# Substitutions in a minibinder against a CheY-like receiver domain

The target is a CheY chemotaxis protein or CheY-like receiver (REC) domain from Chryseolinea.

Target sequence: MKQLTIMVVDDDPDDIDLFKDALSEVDNSCRLIVANDGRDALQQLRGSSLDPNIIFLDYNMPFMNGVRCLATLKEDPLFKNIPVVMHSTTLPEEDIAFCKGLGAKILVKQVVFASMIRELTKILSEVRSRESVFQPVNIR

Starting binder sequence: QKSLTEDSKKMFRLFLKYGNFDPKDLKLYARFFYRLYLEENGLSPEEAGFSKEEFAEQLEEFYKELAQ

A model of the two together, with the target as the first chain:
Amino acid sequence: MKQLTIMVVDDDPDDIDLFKDALSEVDNSCRLIVANDGRDALQQLRGSSLDPNIIFLDYNMPFMNGVRCLATLKEDPLFKNIPVVMHSTTLPEEDIAFCKGLGAKILVKQVVFASMIRELTKILSEVRSRESVFQPVNIR
Amino acid sequence: QKSLTEDSKKMFRLFLKYGNFDPKDLKLYARFFYRLYLEENGLSPEEAGFSKEEFAEQLEEFYKELAQ
């Protein structure tokens, strides 16, 4: 059984702590990598032998950091196939269209902890089964 | 003329190349990229010197060029 490596990108320490707690309830064997913004995430990915199975990217970071991080990940041949989940509050229609257009899934931030566990269980089950959680990024 | 910048074009090319592009959503994409342009340049719509609708027309023309 493979240990999953999960990256969470979020500048709010309270949100990071909630994510850690929910993750440990879902699967305590996961390796968690924390980045505080998109630049930090990219530096960590480029500067080491990290190989995350999935990235949870907070849209509530300054808008440009989230947007540029997602675009940069999908541009890079090394990272473009890593599934990305945008972890956010409710988004405007155009933001949803943008994220989906780059093959990202959206997870609305859950108010109830049990709901967060349920959504993480579903997402991680899909990652483990090797089914695509996301639309494939087409090579042109 | 100060409308579609090279950064906006670069991001849009990436979007078309690697994304689940849906032509029915072209107006939504234009709304997103117009907001992105304003935020990148620290502009209000009044300061930009062109409208959201003018931006959408330029983006649609750019898409047609890439689709050839």

All structures and binding outcomes described here are computed predictions, not measurements.

## Round 1: F33->Y

Binder F33, in helix 2, rests against target F98, and F33->Y adds a hydroxyl to its ring. Predicted affinity decreases sharply, and the starting design remains the parent sequence. The variant cannot be placed reliably on the target. One possible reason is the cost of burying a hydroxyl without a hydrogen-bond partner.

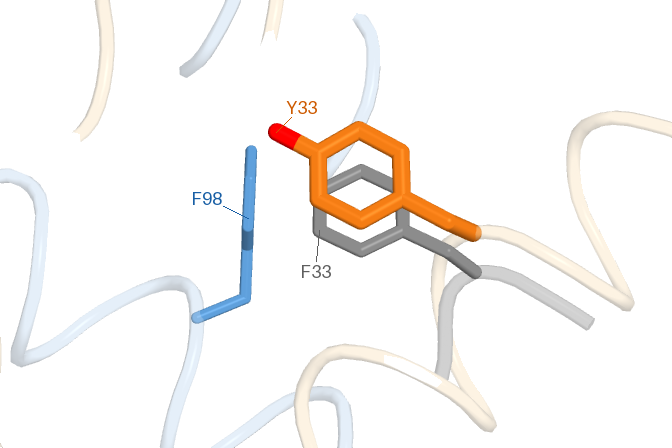
Binder F33->Y beside target F98, with the old side chain in gray, the new one in orange and the target in blue. Each close-up shows one of several predicted models, with close polar atoms joined by dashes; the discussion ignores those that don't recur across predictions.

## Round 2: L28->P, R31->Y and F33->H

In binder helix 2, L28 touches target E93, E94 and A97, R31 forms salt bridges with both glutamates, and F33 meets target F98. With L28->P, R31->Y and F33->H, the variant is expected to be a much weaker binder and is set aside. No dependable complex emerges. Proline may distort the helix, tyrosine removes a complementary charge, and histidine adds polarity, but their effects cannot be separated.

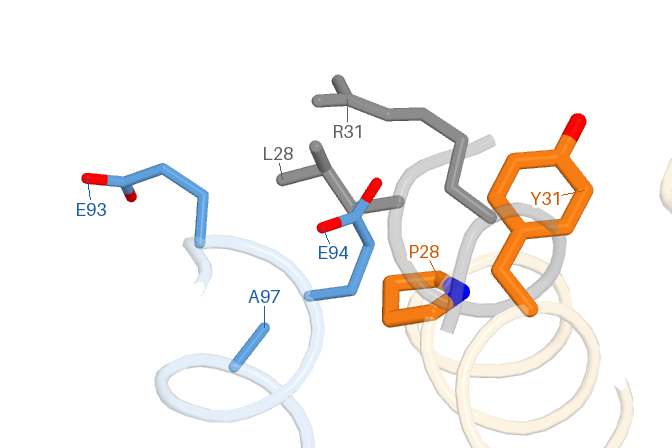
Binder L28->P and R31->Y near target E93, E94 and A97.

## Round 3: K17->A and F32->Y

Binder K17 has no steady partner, while F32 lies among target F63, V67, E94, D95 and F98. Together, K17->A and F32->Y leave predicted affinity about the same, and the parent sequence stands.

Y32 keeps those contacts except target F63, and A17 grazes target V137 and N138. In binder helix 1, M11 gains target E75, L14 trades target A71 for K74, and Y18 hydrogen-bonds to the backbone of target K80. Position 32 seems to accommodate a hydroxyl, perhaps because its surroundings are partly polar.

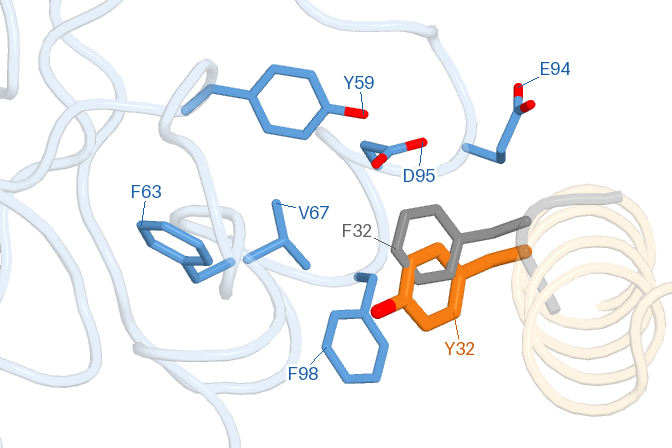
Binder F32->Y among target Y59, F63, V67, E94, D95 and F98.

## Round 4: K10->S, L16->Q and Y18->S

These substitutions fall in binder helix 1, where K10 brushes target E75, L16 has no steady contact, and Y18 only skims target K74, K80 and G101. Predicted affinity increases, and all three enter the parent sequence.

S18 hydrogen-bonds to the backbone of target G101 and touches L102, while binder N20 gains target G103. Neither S10 nor Q16 engages the target steadily. A short side chain reaching the backbone at the end of a target helix is a plausible explanation, although Y18->S is not tested alone.

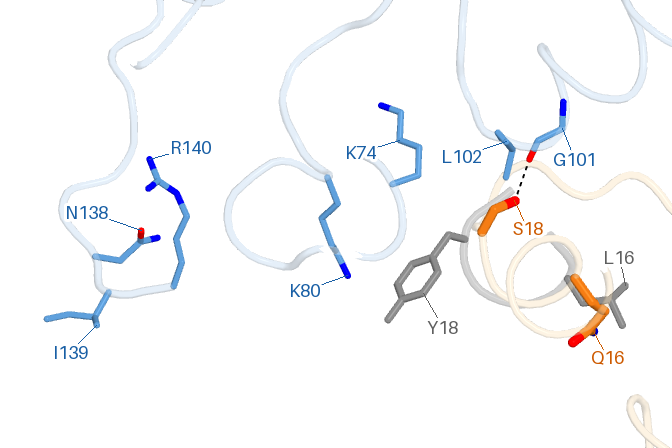
Binder Y18->S and L16->Q, with target residues including K74, K80, G101 and L102.

## Round 5: L28->I, R31->K and F32->H

Binder L28 sits against target E93, E94 and A97, R31 pairs with the glutamates, and F32 contacts target V67, E94, D95 and F98. The predicted effect of the three substitutions is strongly negative, so none is kept. The bound arrangement becomes uncertain. Histidine may cover the nonpolar surface poorly, though altered branching at 28 or lysine's shorter reach could also contribute.

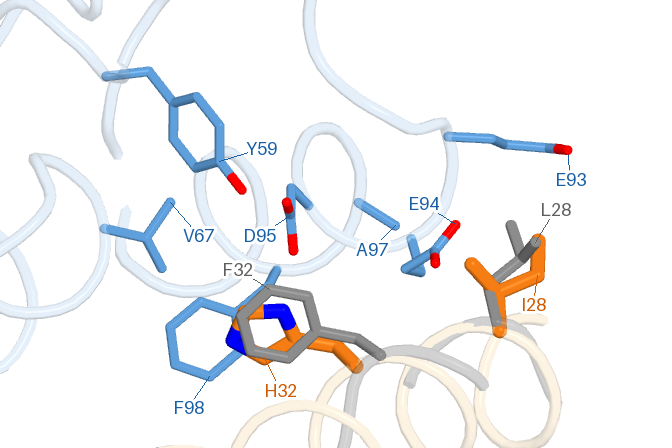
Binder F32->H and L28->I, with target residues including V67, E94, A97 and F98.

## Round 6: F33->L

F33->L replaces the binder ring that meets target F98 with a smaller aliphatic group. This is predicted to impair binding severely, and F33 stays. There is no trustworthy model of the new contacts. In this parent sequence, leucine may leave the packing around target F98 too loose.

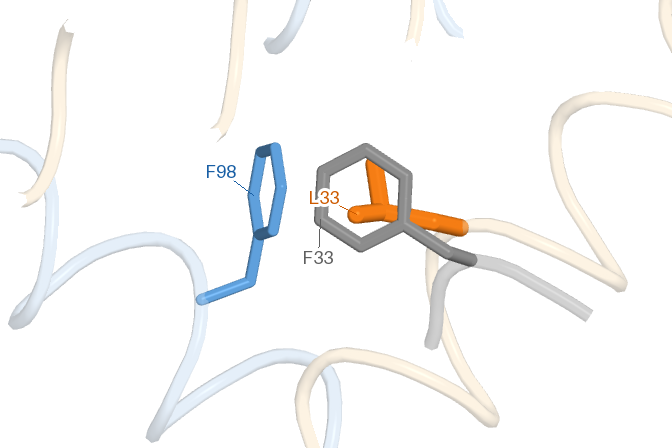
Binder F33->L next to target F98.

## Round 7: Y29->E

Binder Y29, in helix 2, covers target A97 and F98. Y29->E is expected to reduce affinity greatly and is dropped. The variant has no well-defined position on the target. Glutamate probably suits this site poorly because it removes a broad ring and brings negative charge toward an already acidic helix.

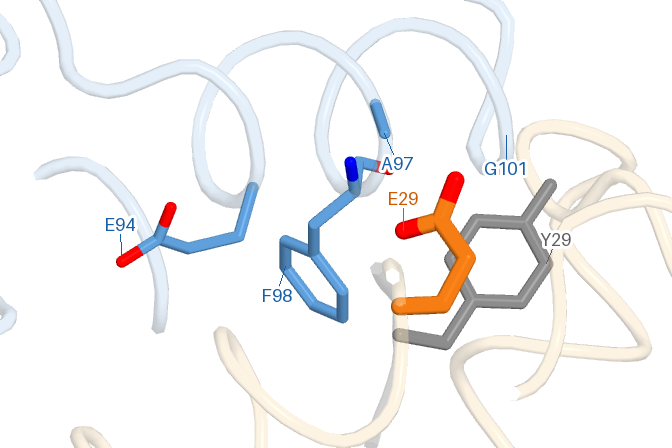
Binder Y29->E, overlaid on the parent sequence's pose, with target E94, A97, F98 and G101.

## Round 8: L28->I and F32->M

Binder L28 adjoins target E93, E94 and A97, and F32 adjoins target V67, E94, D95 and F98. With L28->I and F32->M, predicted affinity decreases steeply, leaving the parent sequence unchanged. The complex cannot be modelled with confidence. Both replacements are hydrophobic, which suggests that shape matters at one or both positions.

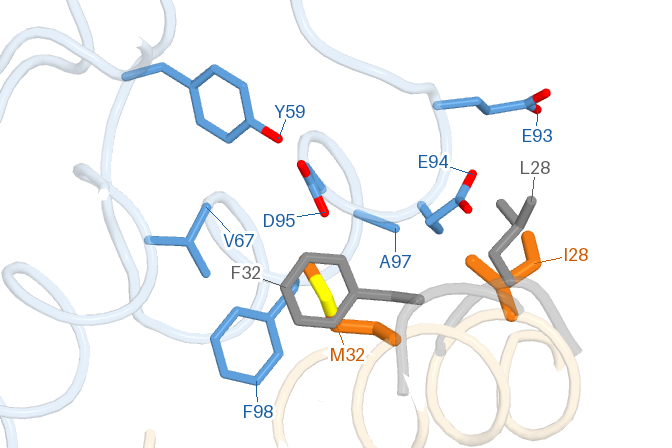
Binder F32->M and L28->I, with target residues including V67, E93, E94, A97 and F98.

## Round 9: S18->E, N20->D and E40->T

Binder S18 hydrogen-bonds to target G101, loop residue N20 lies along target G101 to G103, and E40 forms a salt bridge with target R68. The triple variant is expected to be a far weaker binder and is discarded. Its placement is unresolved. Carboxylates at 18 and 20 cannot ordinarily donate hydrogen bonds to backbone carbonyls, and threonine cannot form the salt bridge, so any of the three could be responsible.

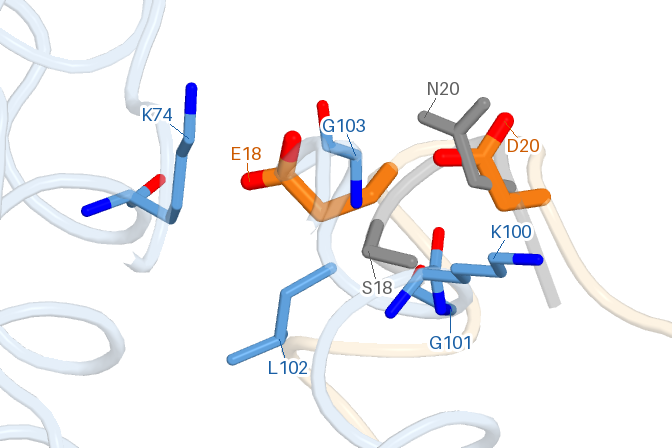
Binder N20->D and S18->E, overlaid on the parent sequence's pose, near target K74 and K100 to G103.

## Round 10: L28->Y

L28->Y puts a ring where the binder's leucine meets target E93, E94 and A97. The predicted effect is large and negative, and leucine is retained. Y28 touches the same residues, so the contacts do not explain the loss. The ring may simply fit the space less well.

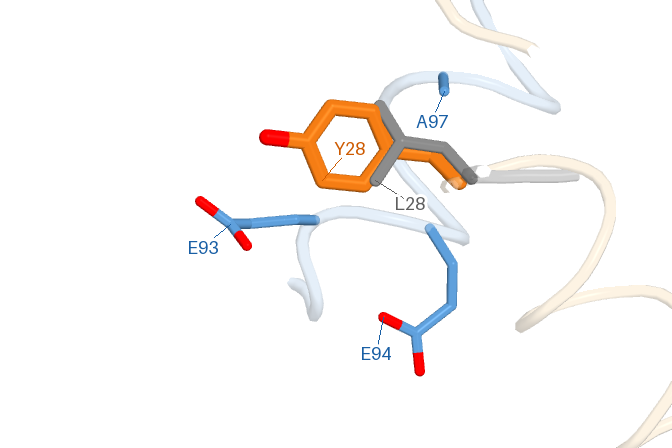
Binder L28->Y against target E93, E94 and A97.

## Round 11: F15->L

Binder F15, in helix 1, contacts target F98, G101 and L102. F15->L is predicted to improve binding and joins the parent sequence. L15 keeps G101 and L102 but gives up F98, while binder M11 now reaches target F98 and binder L14 reaches target L102. The smaller side chain may let its neighbours settle more closely onto this hydrophobic patch.

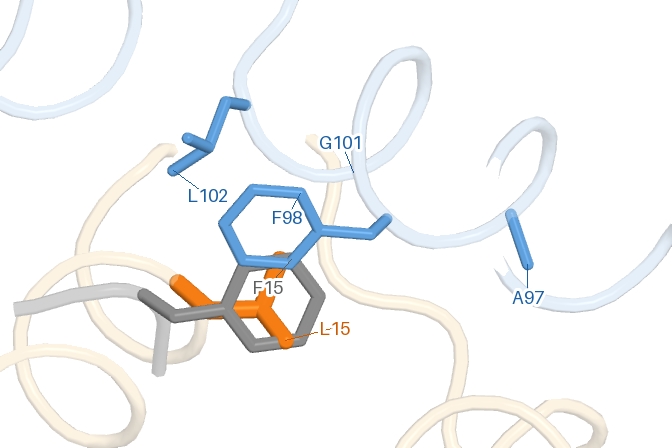
Binder F15->L with target A97, F98, G101 and L102.

## Round 12: E57->K

E57->K reverses a charge in binder helix 3, at a position without steady target contact. Predicted affinity is essentially unchanged, and the substitution is not adopted. Binder M11 gains target V67, but K57 stays off the interface, which probably explains why its charge matters little.

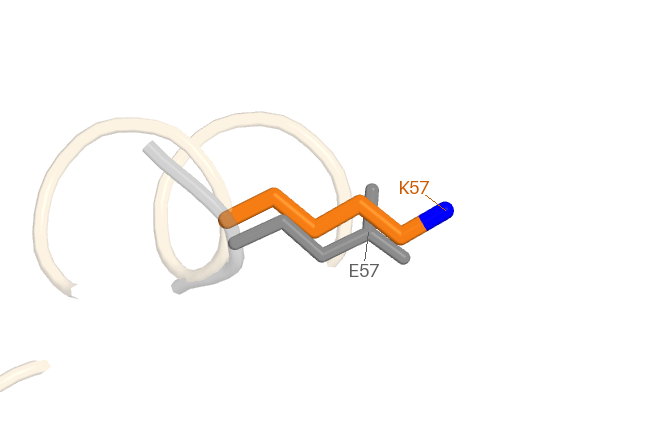
Binder E57->K, with no target residue near enough to be drawn.

## Round 13: N20->Y

In the binder's loop, N20 now touches target G101 and G103. N20->Y is expected to enhance affinity and is carried forward. Y20 has the same partners, so contacts alone do not account for the gain. Glycines leave the backbone accessible, and a flat ring may cover it better than asparagine does.

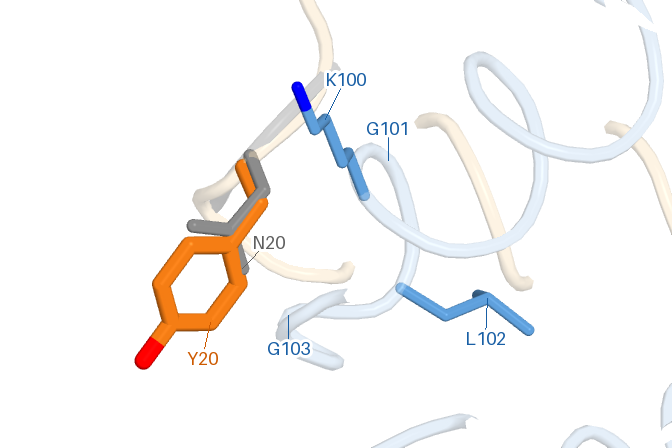
Binder N20->Y beside target K100, G101, L102 and G103.

## Round 14: F21->L, L28->I and L36->I

Binder F21 and L36 make only glancing contact with target G101 and R68, respectively, while L28 lies against target E93, E94 and A97. The combination is predicted to impair binding greatly and is rejected.

L21 still grazes target G101, I28 loses target E93, and I36 has no steady partner. Binder D25 also loses target A97. Two beta-branched residues may disturb helix 2, or the lost ring may have supported the binder's fold. Every variant with L28->I fares poorly, but each carries other substitutions too.

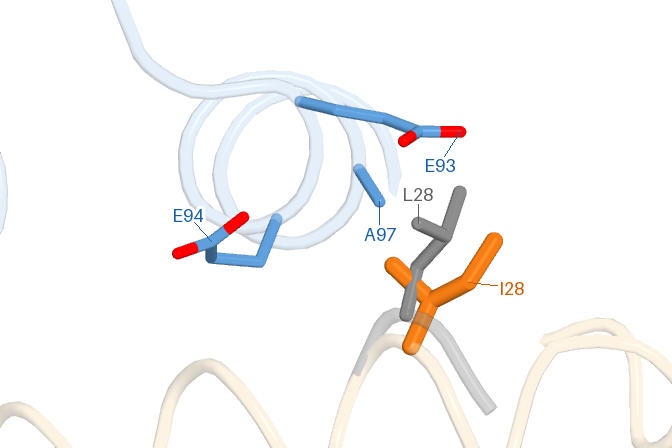
Binder L28->I with target E93, E94 and A97.

## Round 15: L14->I and K27->D

Binder L14, in helix 1, touches target A71, E75 and L102, whereas K27, in helix 2, has no steady partner. The predicted effect of L14->I with K27->D is positive, and both pass into the parent sequence.

I14 keeps target A71 and E75 but releases L102, and binder M11 gains target R68 and A71. D27 remains off the interface. Helix 1 may seat better, or aspartate may stabilize the start of helix 2, and this round cannot distinguish the two.

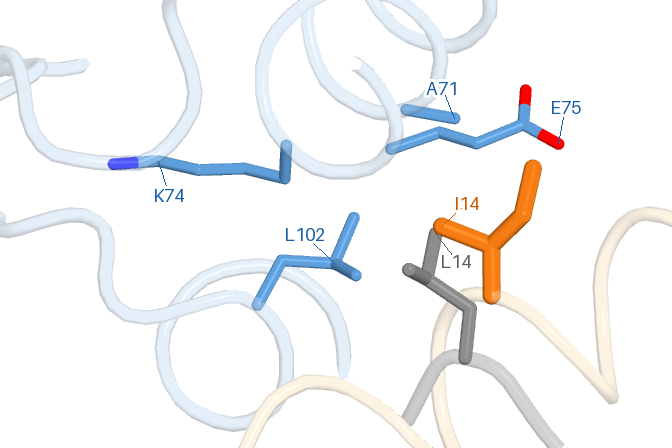
Binder L14->I among target A71, K74, E75 and L102.

## Round 16: R35->F

Binder R35, in helix 2, forms salt bridges with target E94 and D95. Predicted affinity decreases markedly with R35->F, so arginine stays. No reliable bound structure is obtained. The likely cause is that a nonpolar ring cannot replace arginine's pairing with the carboxylates.

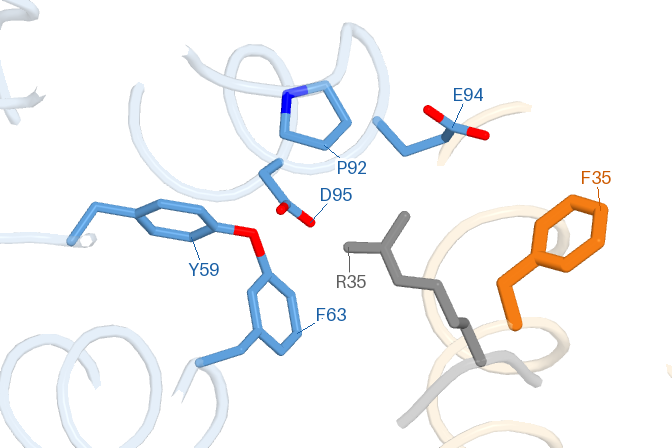
Binder R35->F near target Y59, F63, P92, E94 and D95.

## Round 17: F33->L

Binder F33 still meets target F98, and F33->L is now made in the updated parent sequence. Predicted affinity stays about level, and F33 is retained.

L33 keeps target F98, and binder L15 gains it, while binder Y20 and E39 lose target L102 and F63, respectively. The same substitution brings a large predicted loss in round 6, so the intervening changes appear to make this position more tolerant, perhaps because L15 can share the packing.

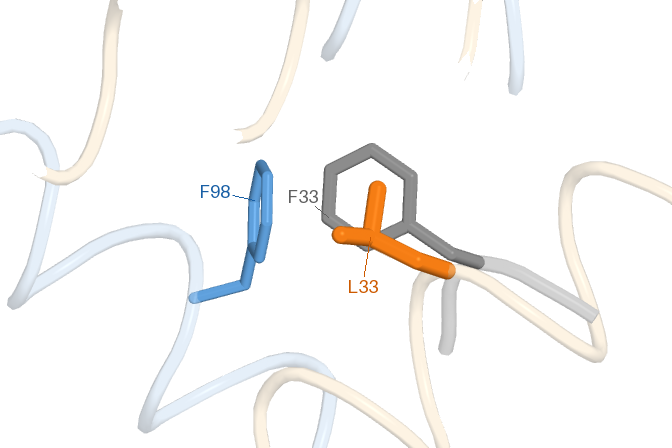
Binder F33->L beside target F98.

## The final design and what the predictions favor

The best design comes from round 15 and is expected to be a much stronger binder than the start, with a confidently modelled interface. It carries K10->S, L14->I, F15->L, L16->Q, Y18->S, N20->Y and K27->D.

Final binder sequence: QKSLTEDSKSMFRILQKSGYFDPKDLDLYARFFYRLYLEENGLSPEEAGFSKEEFAEQLEEFYKELAQ

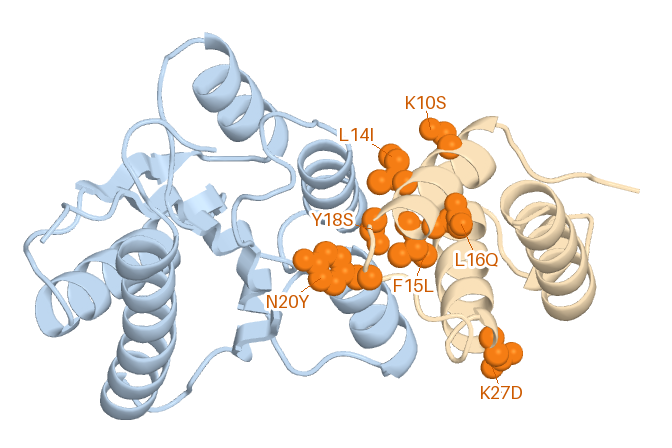
The final complex, with the target in pale blue, the binder in pale orange and side chains that differ from the start as orange spheres.

The predictions favor a hydrophobic centre around target F98, supplied by binder M11, Y29, F32 and F33. Position 32 appears to suit phenylalanine or tyrosine. Position 33 is safest as phenylalanine, since tolerance of leucine depends on the surrounding sequence. Leucine is preferred at 28, against target E93, E94 and A97.

Complementary charges border this centre. Binder R31 and R35 face the target's acidic E93 to D95, and binder E40 faces target R68, although only R35 is tested alone. Near target G101 to G103, the predictions favor leucine at binder position 15, tyrosine at 20 and probably a small hydrogen-bond donor at 18. An aliphatic residue at 14 covers target A71 and E75.

On single-substitution evidence, the binder should avoid tyrosine at 28 or 33, glutamate at 29 and phenylalanine at 35. Proline or isoleucine at 28, histidine or methionine at 32, and acidic residues at 18 and 20 are also suspect, though their predicted losses arise only in combination with other substitutions.